# Shaping a minibinder against a CDGSH zinc finger protein

The target is a bacterial iron-binding zinc finger CDGSH type domain-containing protein.

Target sequence: MGKTKEYSNGETTIVWEADKCIHSAICVKGLPDVFQPKDRPWIKIDAAPTEALVNQVKQCPSGALSYYMNDASDASSEVLETKVEVMENGPLLVYGTLQVTHKDGKQETKNKTTAFCRCGASHNKPYCDGTHVKNDFRG

Starting binder sequence: SEMMDFFREYFERAKRATPIQKQLIFGIMADELDDASDADLRELRRIAERRIRRSGDREYRENARDFRREVLEVLRRRAQ

The two are predicted to dock like this:
Amino acid sequence: MGKTKEYSNGETTIVWEADKCIHSAICVKGLPDVFQPKDRPWIKIDAAPTEALVNQVKQCPSGALSYYMNDASDASSEVLETKVEVMENGPLLVYGTLQVTHKDGKQETKNKTTAFCRCGASHNKPYCDGTHVKNDFRG
Amino acid sequence: SEMMDFFREYFERAKRATPIQKQLIFGIMADELDDASDADLRELRRIAERRIRRSGDREYRENARDFRREVLEVLRRRAQ
Repeated sequence: MGKTKEYSNGETTIVWEADKCIHSAICVKGLPDVFQPKDRPWIKIDAAPTEALVNQVKQCPSGALSYYMNDASDASSEVLETKVEVMENGPLLVYGTLQVTHKDGKQETKNKTTAFCRCGASHNKPYCDGTHVKNDFRG
Repeated sequence: SEMMDFFREYFERAKRATPIQKQLIFGIMADELDDASDADLRELRRIAERRIRRSGDREYRENARDFRREVLEVLRRRAQ
């Protein structure tokens, strides 16, 4: 299983989880100077300002790309709530560590960011697999 | 292995992907090569060579050739 990888500059860290990637290529299309699949490292953290990086990473439909700010010192107030973001025409993003209990009783831990299907057509339910893009899901 | 399941799924997804998505898929696979065993790397080489020979998709073949080159480079570095 692929490891979580981090790419940091002085302000922010991009977190990369290859296992979650659905290959939408939104990152490569949006910031091609940053996300260069043929290079090593393939994420060029210094190729765009922090605001642009964060805005682009937020658009990742599966949560395979996420971020945190390097200077977040008051973690107690941030830890007290679960952040959920509804992507336009895409999945439900739930941030943080989750224990997911499946209908057969199996339990699985999901770390960092988890994308849940909203389109109803994922072949990897309950998780997003990118079908919302292929089917032009509106929501 | 679980890692080989990851790679096999990616090879299959790339067959149906657009050219830019193919580049991303093969790039992600290449980024994981340092974590793969020597046995898995040799299997990945065999898979890539088969796909280069058998795919009718030019973009798929080009990405598979680049991927094979990266597999061989990892194996070469480990042999030193």

Every structure and binding outcome here comes from computation, and none has been measured.

## Helix 1 and the target's N-terminus

The first mutant is E2H/D34E. The binder's Glu2, in helix 1, rests against target Met1, while Asp34 in helix 2 has no lasting contact with the target. The model suggests that E2H/D34E leaves affinity higher than in the starting design.

His2 only grazes target Met1 and Glu34 finds no steady partner, so the contacts do not explain the gain. This mutant becomes the baseline, the best design so far, on which further edits are made.

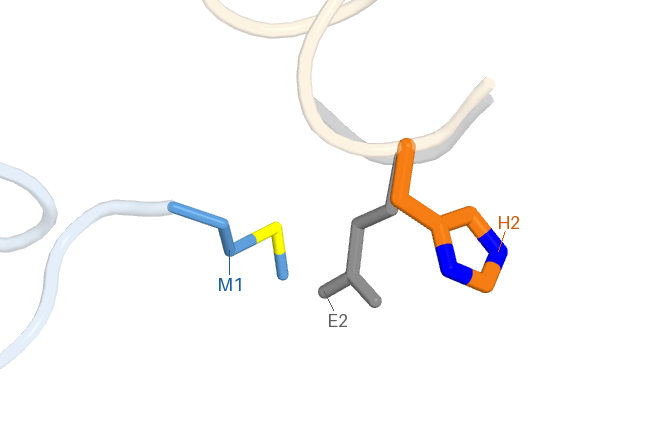
E2H beside target Met1, with the old side chain in gray, the new one in orange and the target in blue. Here and below, any dashes link polar atoms that lie close in one sampled model; some don't hold up in repeat predictions, and the text doesn't count them.

## Helix 2, from target His23 to Lys5

Next comes L24E/E70D. Binder Leu24, in helix 2, nestles among target His23, Ala25, Pro37 and Trp42, and Glu70 in helix 4 forms a salt bridge with target Arg40. When it comes to this pair, predicted binding gets far worse.

The binder can no longer be placed reliably, so there are no new contacts to read. A carboxylate is probably costly in that largely nonpolar patch, and the shorter Asp70 may struggle to reach the arginine. The baseline stays.

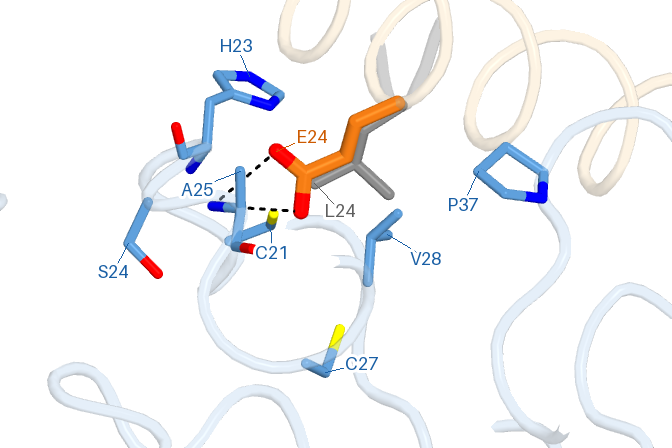
L24E with target residues including His23, Ala25, Val28 and Pro37.

L24F/G27W changes the same leucine along with Gly27, a turn further along helix 2, whose backbone hydrogen-bonds to target Arg40. With these edits applied, binding is expected to be greatly reduced.

No trustworthy arrangement of the complex emerges. The aromatic rings may need more room than this face of the helix offers, though either one could be responsible. Neither is kept.

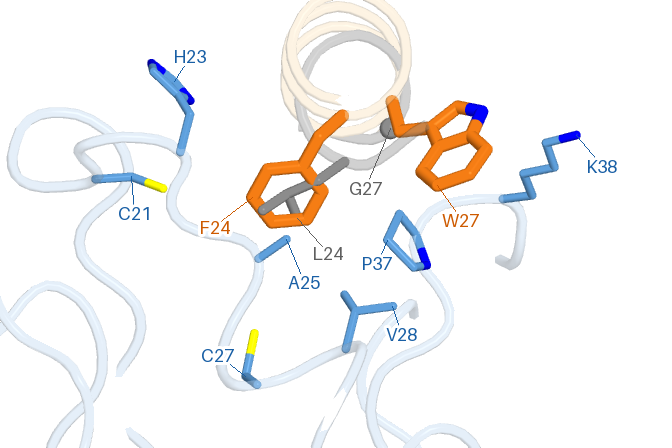
L24F/G27W near target His23, Ala25, Pro37 and Lys38.

Q21E/G27A pairs another replacement of that glycine with an edit to Gln21, also in helix 2, which hydrogen-bonds to the backbone of target His23. With Q21E/G27A, computed binding comes out much weaker than for the baseline.

Again the model cannot settle on a placement. Glutamate lacks glutamine's hydrogen-bond donor, and even a methyl group at position 27 might hold the helix away from the target. Both edits are dropped.

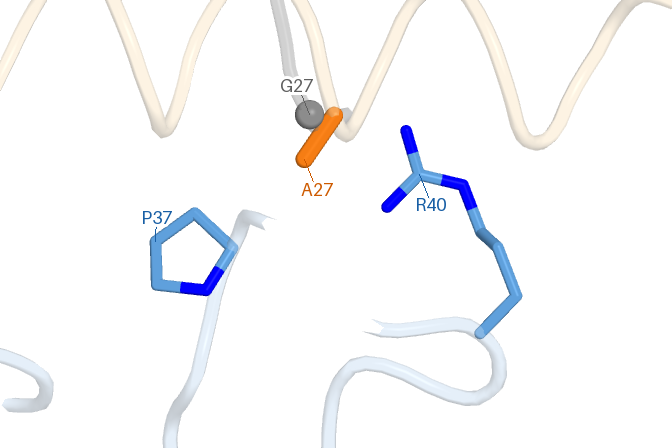
G27A alongside target Pro37 and Arg40.

Further down helix 2 is D31N/D35P. Binder Asp31 holds target Lys5 through a salt bridge and a backbone hydrogen bond, and leans on target Trp42. Binder Asp35 lies against target Lys3. The model puts affinity for this mutant far below the baseline's.

Asn31 retains only the backbone bond, and Pro35 has no steady contact. Lost charge pairing and proline's tendency to disrupt helices are both plausible causes. A hydrogen bond gained between binder Arg13 and the backbone of target Cys21 does not compensate, and the baseline stands.

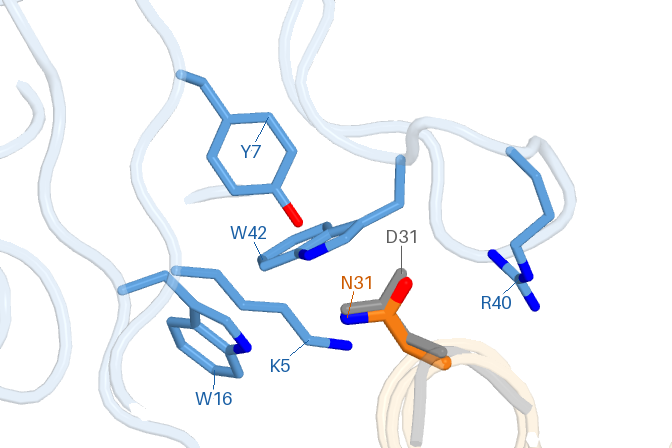
D31N among target Lys5, Tyr7, Trp16, Arg40 and Trp42.

## Around target Ala18, His23 and Lys38

F6G/Q23T replaces Phe6 in helix 1, which has no persistent target contact in the baseline, and Gln23 in helix 2, which lies against target Lys38. Now, when it comes to F6G/Q23T, predicted binding gets better.

Gly6 brushes target Met1, while Thr23 meets target Pro37 as well as Lys38. Binder Ile20 picks up target Ala25, and binder Asn63 hydrogen-bonds to target Lys38. In helix 1, Met3 leaves target Met1 and Tyr10 loses its hydrogen bonds to target Ala18 and His23. The compact threonine may help seat helix 2, but its effect cannot be separated from the glycine's. Both edits enter the baseline.

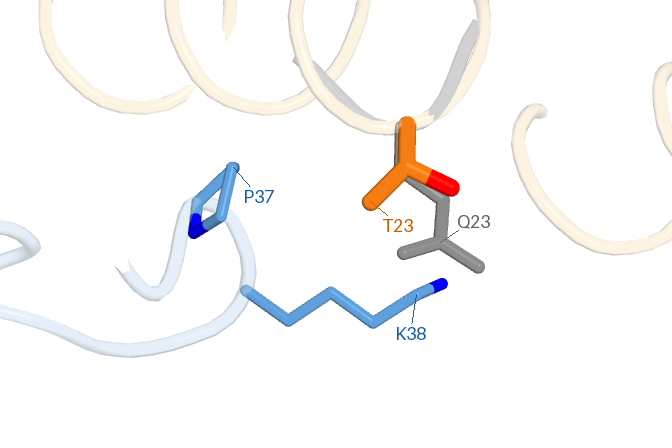
Q23T next to target Pro37 and Lys38.

In Y10M/D66W, the outgoing binder residues are Tyr10, which touches target Met1 and His23, and Asp66 in helix 4, salt-bridged to target Lys38. With the pair applied, binding is predicted to be roughly maintained.

Met10 makes only glancing contact with target His23, and Trp66 lies along target Lys38. Nonpolar contact with the lysine's long chain may offset what is lost. Neither edit is carried forward.

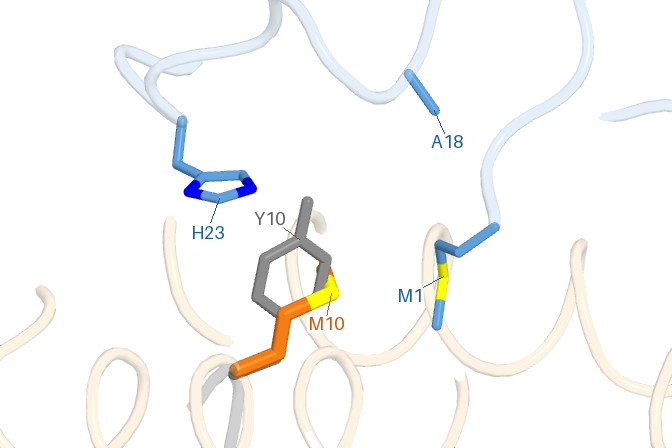
Y10M with target Met1, Ala18 and His23.

G6F/Y10R returns phenylalanine to helix 1, where Gly6 skims target Met1, and swaps out Tyr10, still against target Met1 and His23. With G6F/Y10R, modelled binding comes out stronger than for the baseline.

Phe6 settles on target Ala18, Arg10 lies against target His23, and binder Glu32 gains a salt bridge to target Lys5. The ring plausibly covers a small nonpolar spot while arginine keeps the histidine covered, so either edit could contribute. This is the new baseline.

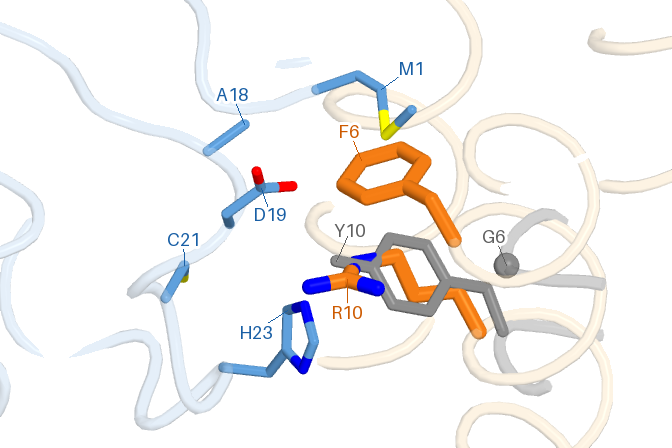
G6F/Y10R near target Met1, Ala18, Asp19, Cys21 and His23.

I25L/A30R alters helix 2, where Ile25 contacts target His23 and Ala30 just reaches target Arg40. The model suggests that these edits leave affinity far lower than before.

Leu25 still meets the histidine. Arg30 lies against target Lys38 and hydrogen-bonds to that residue's backbone, while its own backbone bonds to target Arg40. Binder Gly27, however, loses its bond to Arg40. The new contacts may come at the price of a shifted helix, or leucine may simply fit less well. The baseline is unchanged.

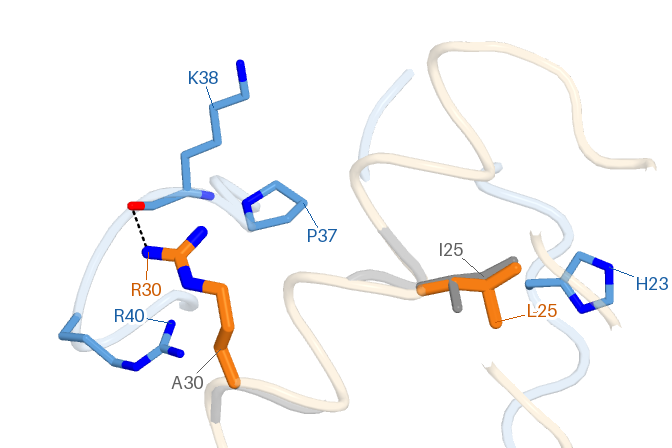
I25L/A30R with target His23, Pro37, Lys38 and Arg40.

## The outskirts of the interface

E34D/A39R involves Glu34 in helix 2 and Ala39 in helix 3, neither in regular contact with the target. Here, predicted binding stays about where it was.

Asp34 and Arg39 are just as uninvolved, which probably explains the tolerance. The baseline keeps Glu34 and Ala39.

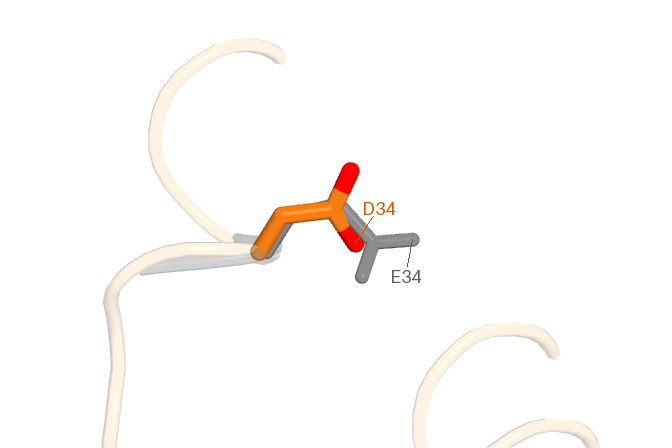
E34D, with no target residue close enough to be drawn.

## The helix 2 face and target Trp42

L24G/D31T edits binder Leu24, set among target His23, Ala25, Pro37 and Trp42, and binder Asp31, the partner of target Lys5 and Trp42. With both applied, binding is expected to fall sharply.

Gly24 scarcely reaches target His23 and Pro37. Thr31 keeps the backbone bond and the tryptophan contact but loses the salt bridge. Binder Thr23 and Ile28 also lose touch with target Pro37 and Cys21, respectively. An emptied patch and a missing charge probably outweigh the new hydrogen bonds from helix 1, and the mutant is set aside.

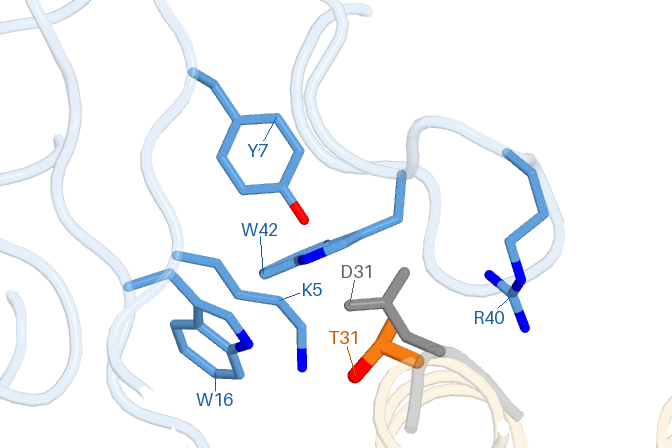
D31T among target Lys5, Tyr7, Trp16, Arg40 and Trp42.

R10H/L24R changes binder Arg10, which rests on target His23, and puts arginine in place of Leu24 in the adjoining patch. With R10H/L24R, predicted binding comes out far weaker than for the baseline.

The model finds no dependable binding position. A long, charged side chain probably suits the leucine's nonpolar surroundings poorly, although His10 may share the blame. Neither edit survives.

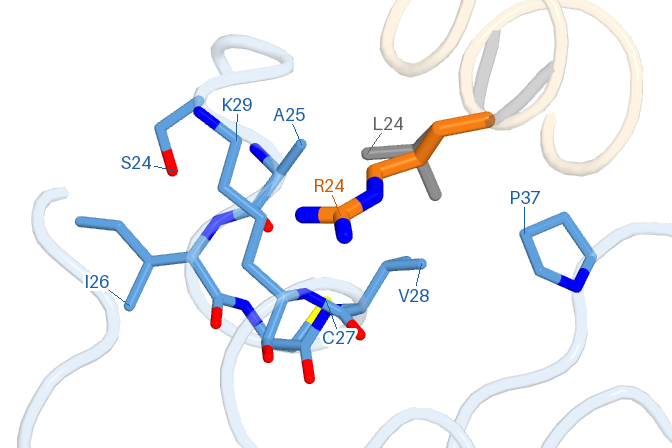
L24R laid onto the earlier design's pose, near target Ala25, Val28, Lys29 and Pro37.

I20Y/E32K acts toward opposite ends of helix 2. Ile20 sits against target Ala25, Val28 and Lys29, and Glu32 pairs with target Lys5. According to the model, affinity ends up much lower than before.

Tyr20 keeps target Val28 and Lys29 but loses Ala25. Lys32 gives up the salt bridge, instead touching target Met1 and hydrogen-bonding to its backbone. Reversing a charge near a target lysine is a likely penalty, and the flat ring may fit less snugly than isoleucine. The baseline holds.

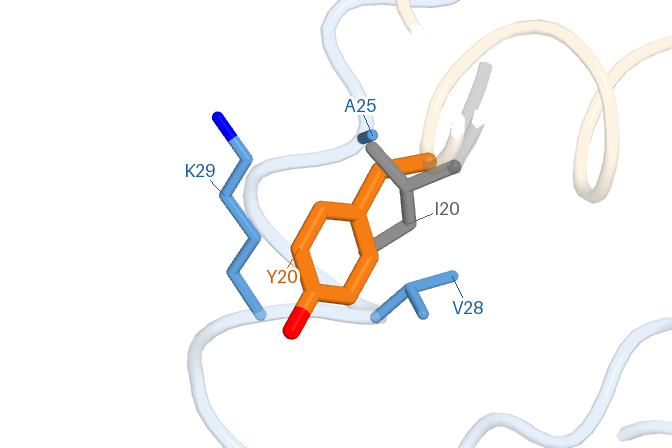
I20Y beside target Ala25, Val28 and Lys29.

R10L/I28F replaces binder Arg10, on target His23, and Ile28 in helix 2, which fits against target Trp16 and Cys21. When it comes to these edits, computed binding gets far worse.

Leu10 hardly reaches the histidine. Phe28 keeps the isoleucine's partners and adds target His23 and Trp42, but binder Leu24 loses Trp42 and binder Thr23 loses target Pro37. The larger ring may displace its neighbors, and the loss of Arg10 may matter too. Binder Asp31 gains a salt bridge to target Arg40, yet the mutant is not kept.

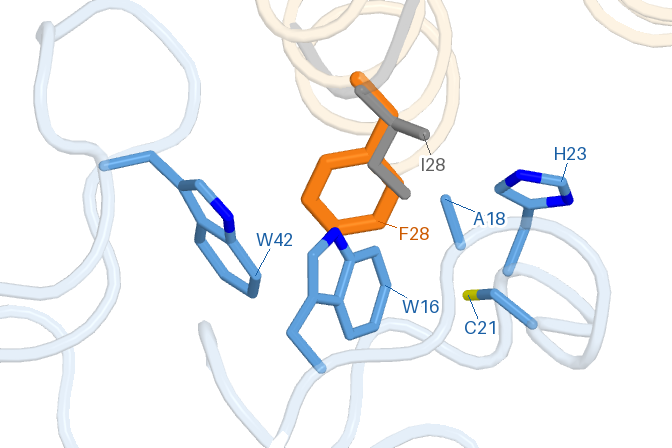
I28F among target Trp16, Ala18, Cys21, His23 and Trp42.

R10S/L24I revisits binder Arg10 and Leu24, which both touch target His23, with the leucine also reaching Ala25, Pro37 and Trp42. With R10S/L24I applied, predicted binding is greatly reduced.

Ser10 has no stable contact. Ile24 meets target Ala25 and Val28 but misses the rest of the leucine's patch, and binder Thr23 again loses target Pro37. Isoleucine branches closer to the backbone, so shape may matter as much as greasiness, though the serine clouds that reading. Both edits are discarded.

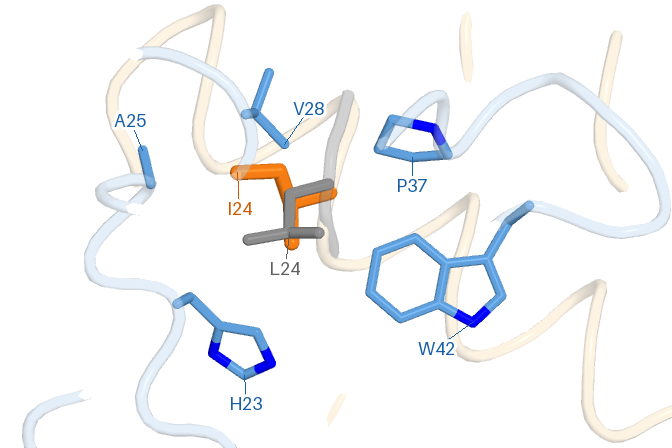
L24I with target His23, Ala25, Val28, Pro37 and Trp42.

## The charged edge at target Lys5 and Arg40

T23L/E32Y changes Thr23 of helix 2, against target Pro37 and Lys38, and Glu32, salt-bridged to target Lys5. With this pair, modelled binding comes out much weaker than for the baseline.

Leu23 keeps the threonine's partners. Tyr32 spreads over target Met1, Gly2, Lys3, Lys5 and Ala18 and hydrogen-bonds to the Lys3 backbone, while binder Ile28 loses target Cys21. Broad contact with a possibly mobile chain end may be a poor trade for the salt bridge, although Leu23 could also carry a cost. The baseline remains.

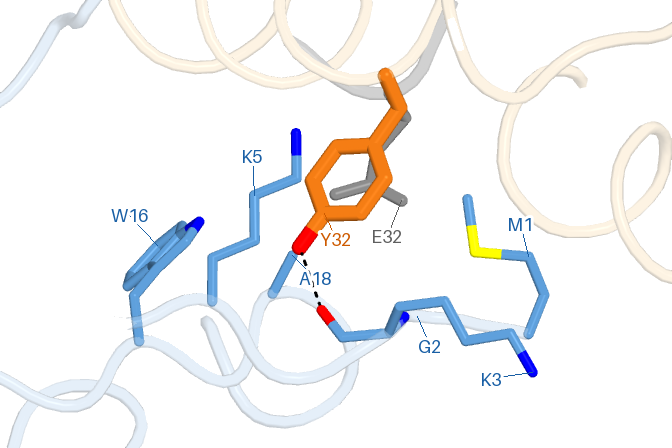
E32Y near target Met1, Gly2, Lys3, Lys5, Trp16 and Ala18.

D31E/E70D changes side-chain lengths while preserving charge. Binder Asp31 engages target Lys5 and Trp42, and Glu70 in helix 4 pairs with target Arg40. The model suggests that D31E/E70D leaves affinity lower than before.

Glu31 still touches target Lys5 and Trp42, but it now hydrogen-bonds to Tyr7 and forms its salt bridge with Arg40, which binder Asp70 only grazes. Binder Glu32 also loses its bridge to target Lys5, though binder Asp35 gains one. Reach apparently decides which charges pair up. These edits are not adopted.

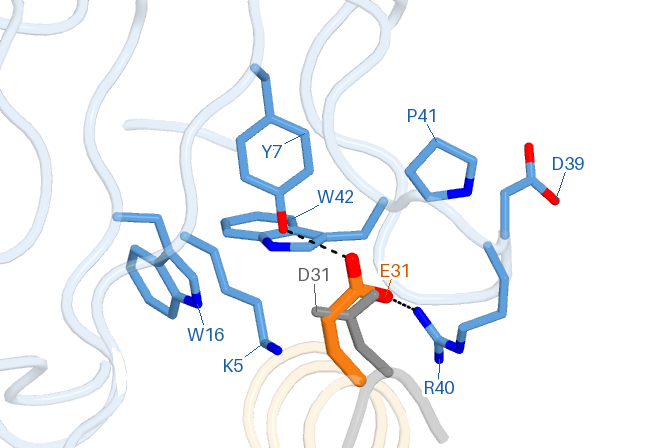
D31E with target residues including Lys5, Tyr7, Arg40 and Trp42.

## The whole interface

The best design overall is the baseline established by G6F/Y10R. It differs from the start by E2H/Y10R/Q23T/D34E, its interface is modelled with confidence, and its predicted binding is far better than the starting design's.

Final binder sequence: SHMMDFFRERFERAKRATPIQKTLIFGIMADELEDASDADLRELRRIAERRIRRSGDREYRENARDFRREVLEVLRRRAQ

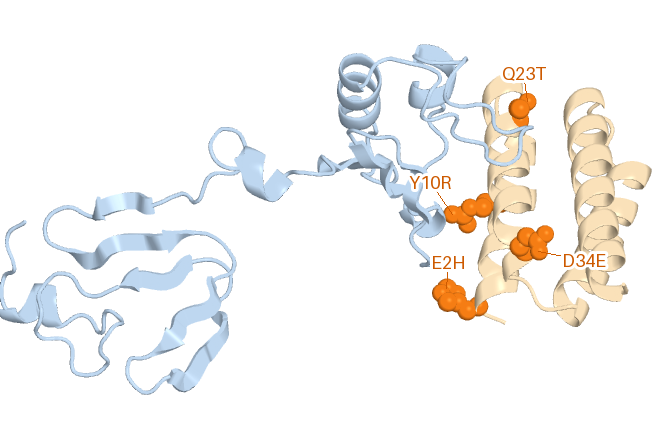
The final complex, with the target in pale blue, the binder in pale orange and the side chains that differ from the start as orange spheres.

Because every mutant carries two edits, preferences at single positions are inferences. The predictions favor a closely fitted, mostly aliphatic face on helix 2. At its center is Leu24, against target His23, Ala25, Pro37 and Trp42, and every mutant that replaces it fares far worse. Isoleucines at binder positions 20, 25 and 28 extend that face, Gln21 supplies a hydrogen bond, Thr23 meets target Pro37 and Lys38, and Gly27 offers its backbone to target Arg40.

Around this core, the predictions favor acids of suitable length: binder Asp31 and Glu32 for target Lys5, Asp35 for target Lys3, and Glu70 for target Arg40. Helix 1 appears more adaptable, and does best here with Phe6 on target Ala18 and both Arg10 and Arg13 on target His23.

The changes to avoid, as modelled, are charge or altered shape at binder position 24, added bulk at 27 or 28, and loss of the salt bridges from 31 and 32 to target Lys5. Extra contacts seem to be worth little when they displace the ones that seat helix 2.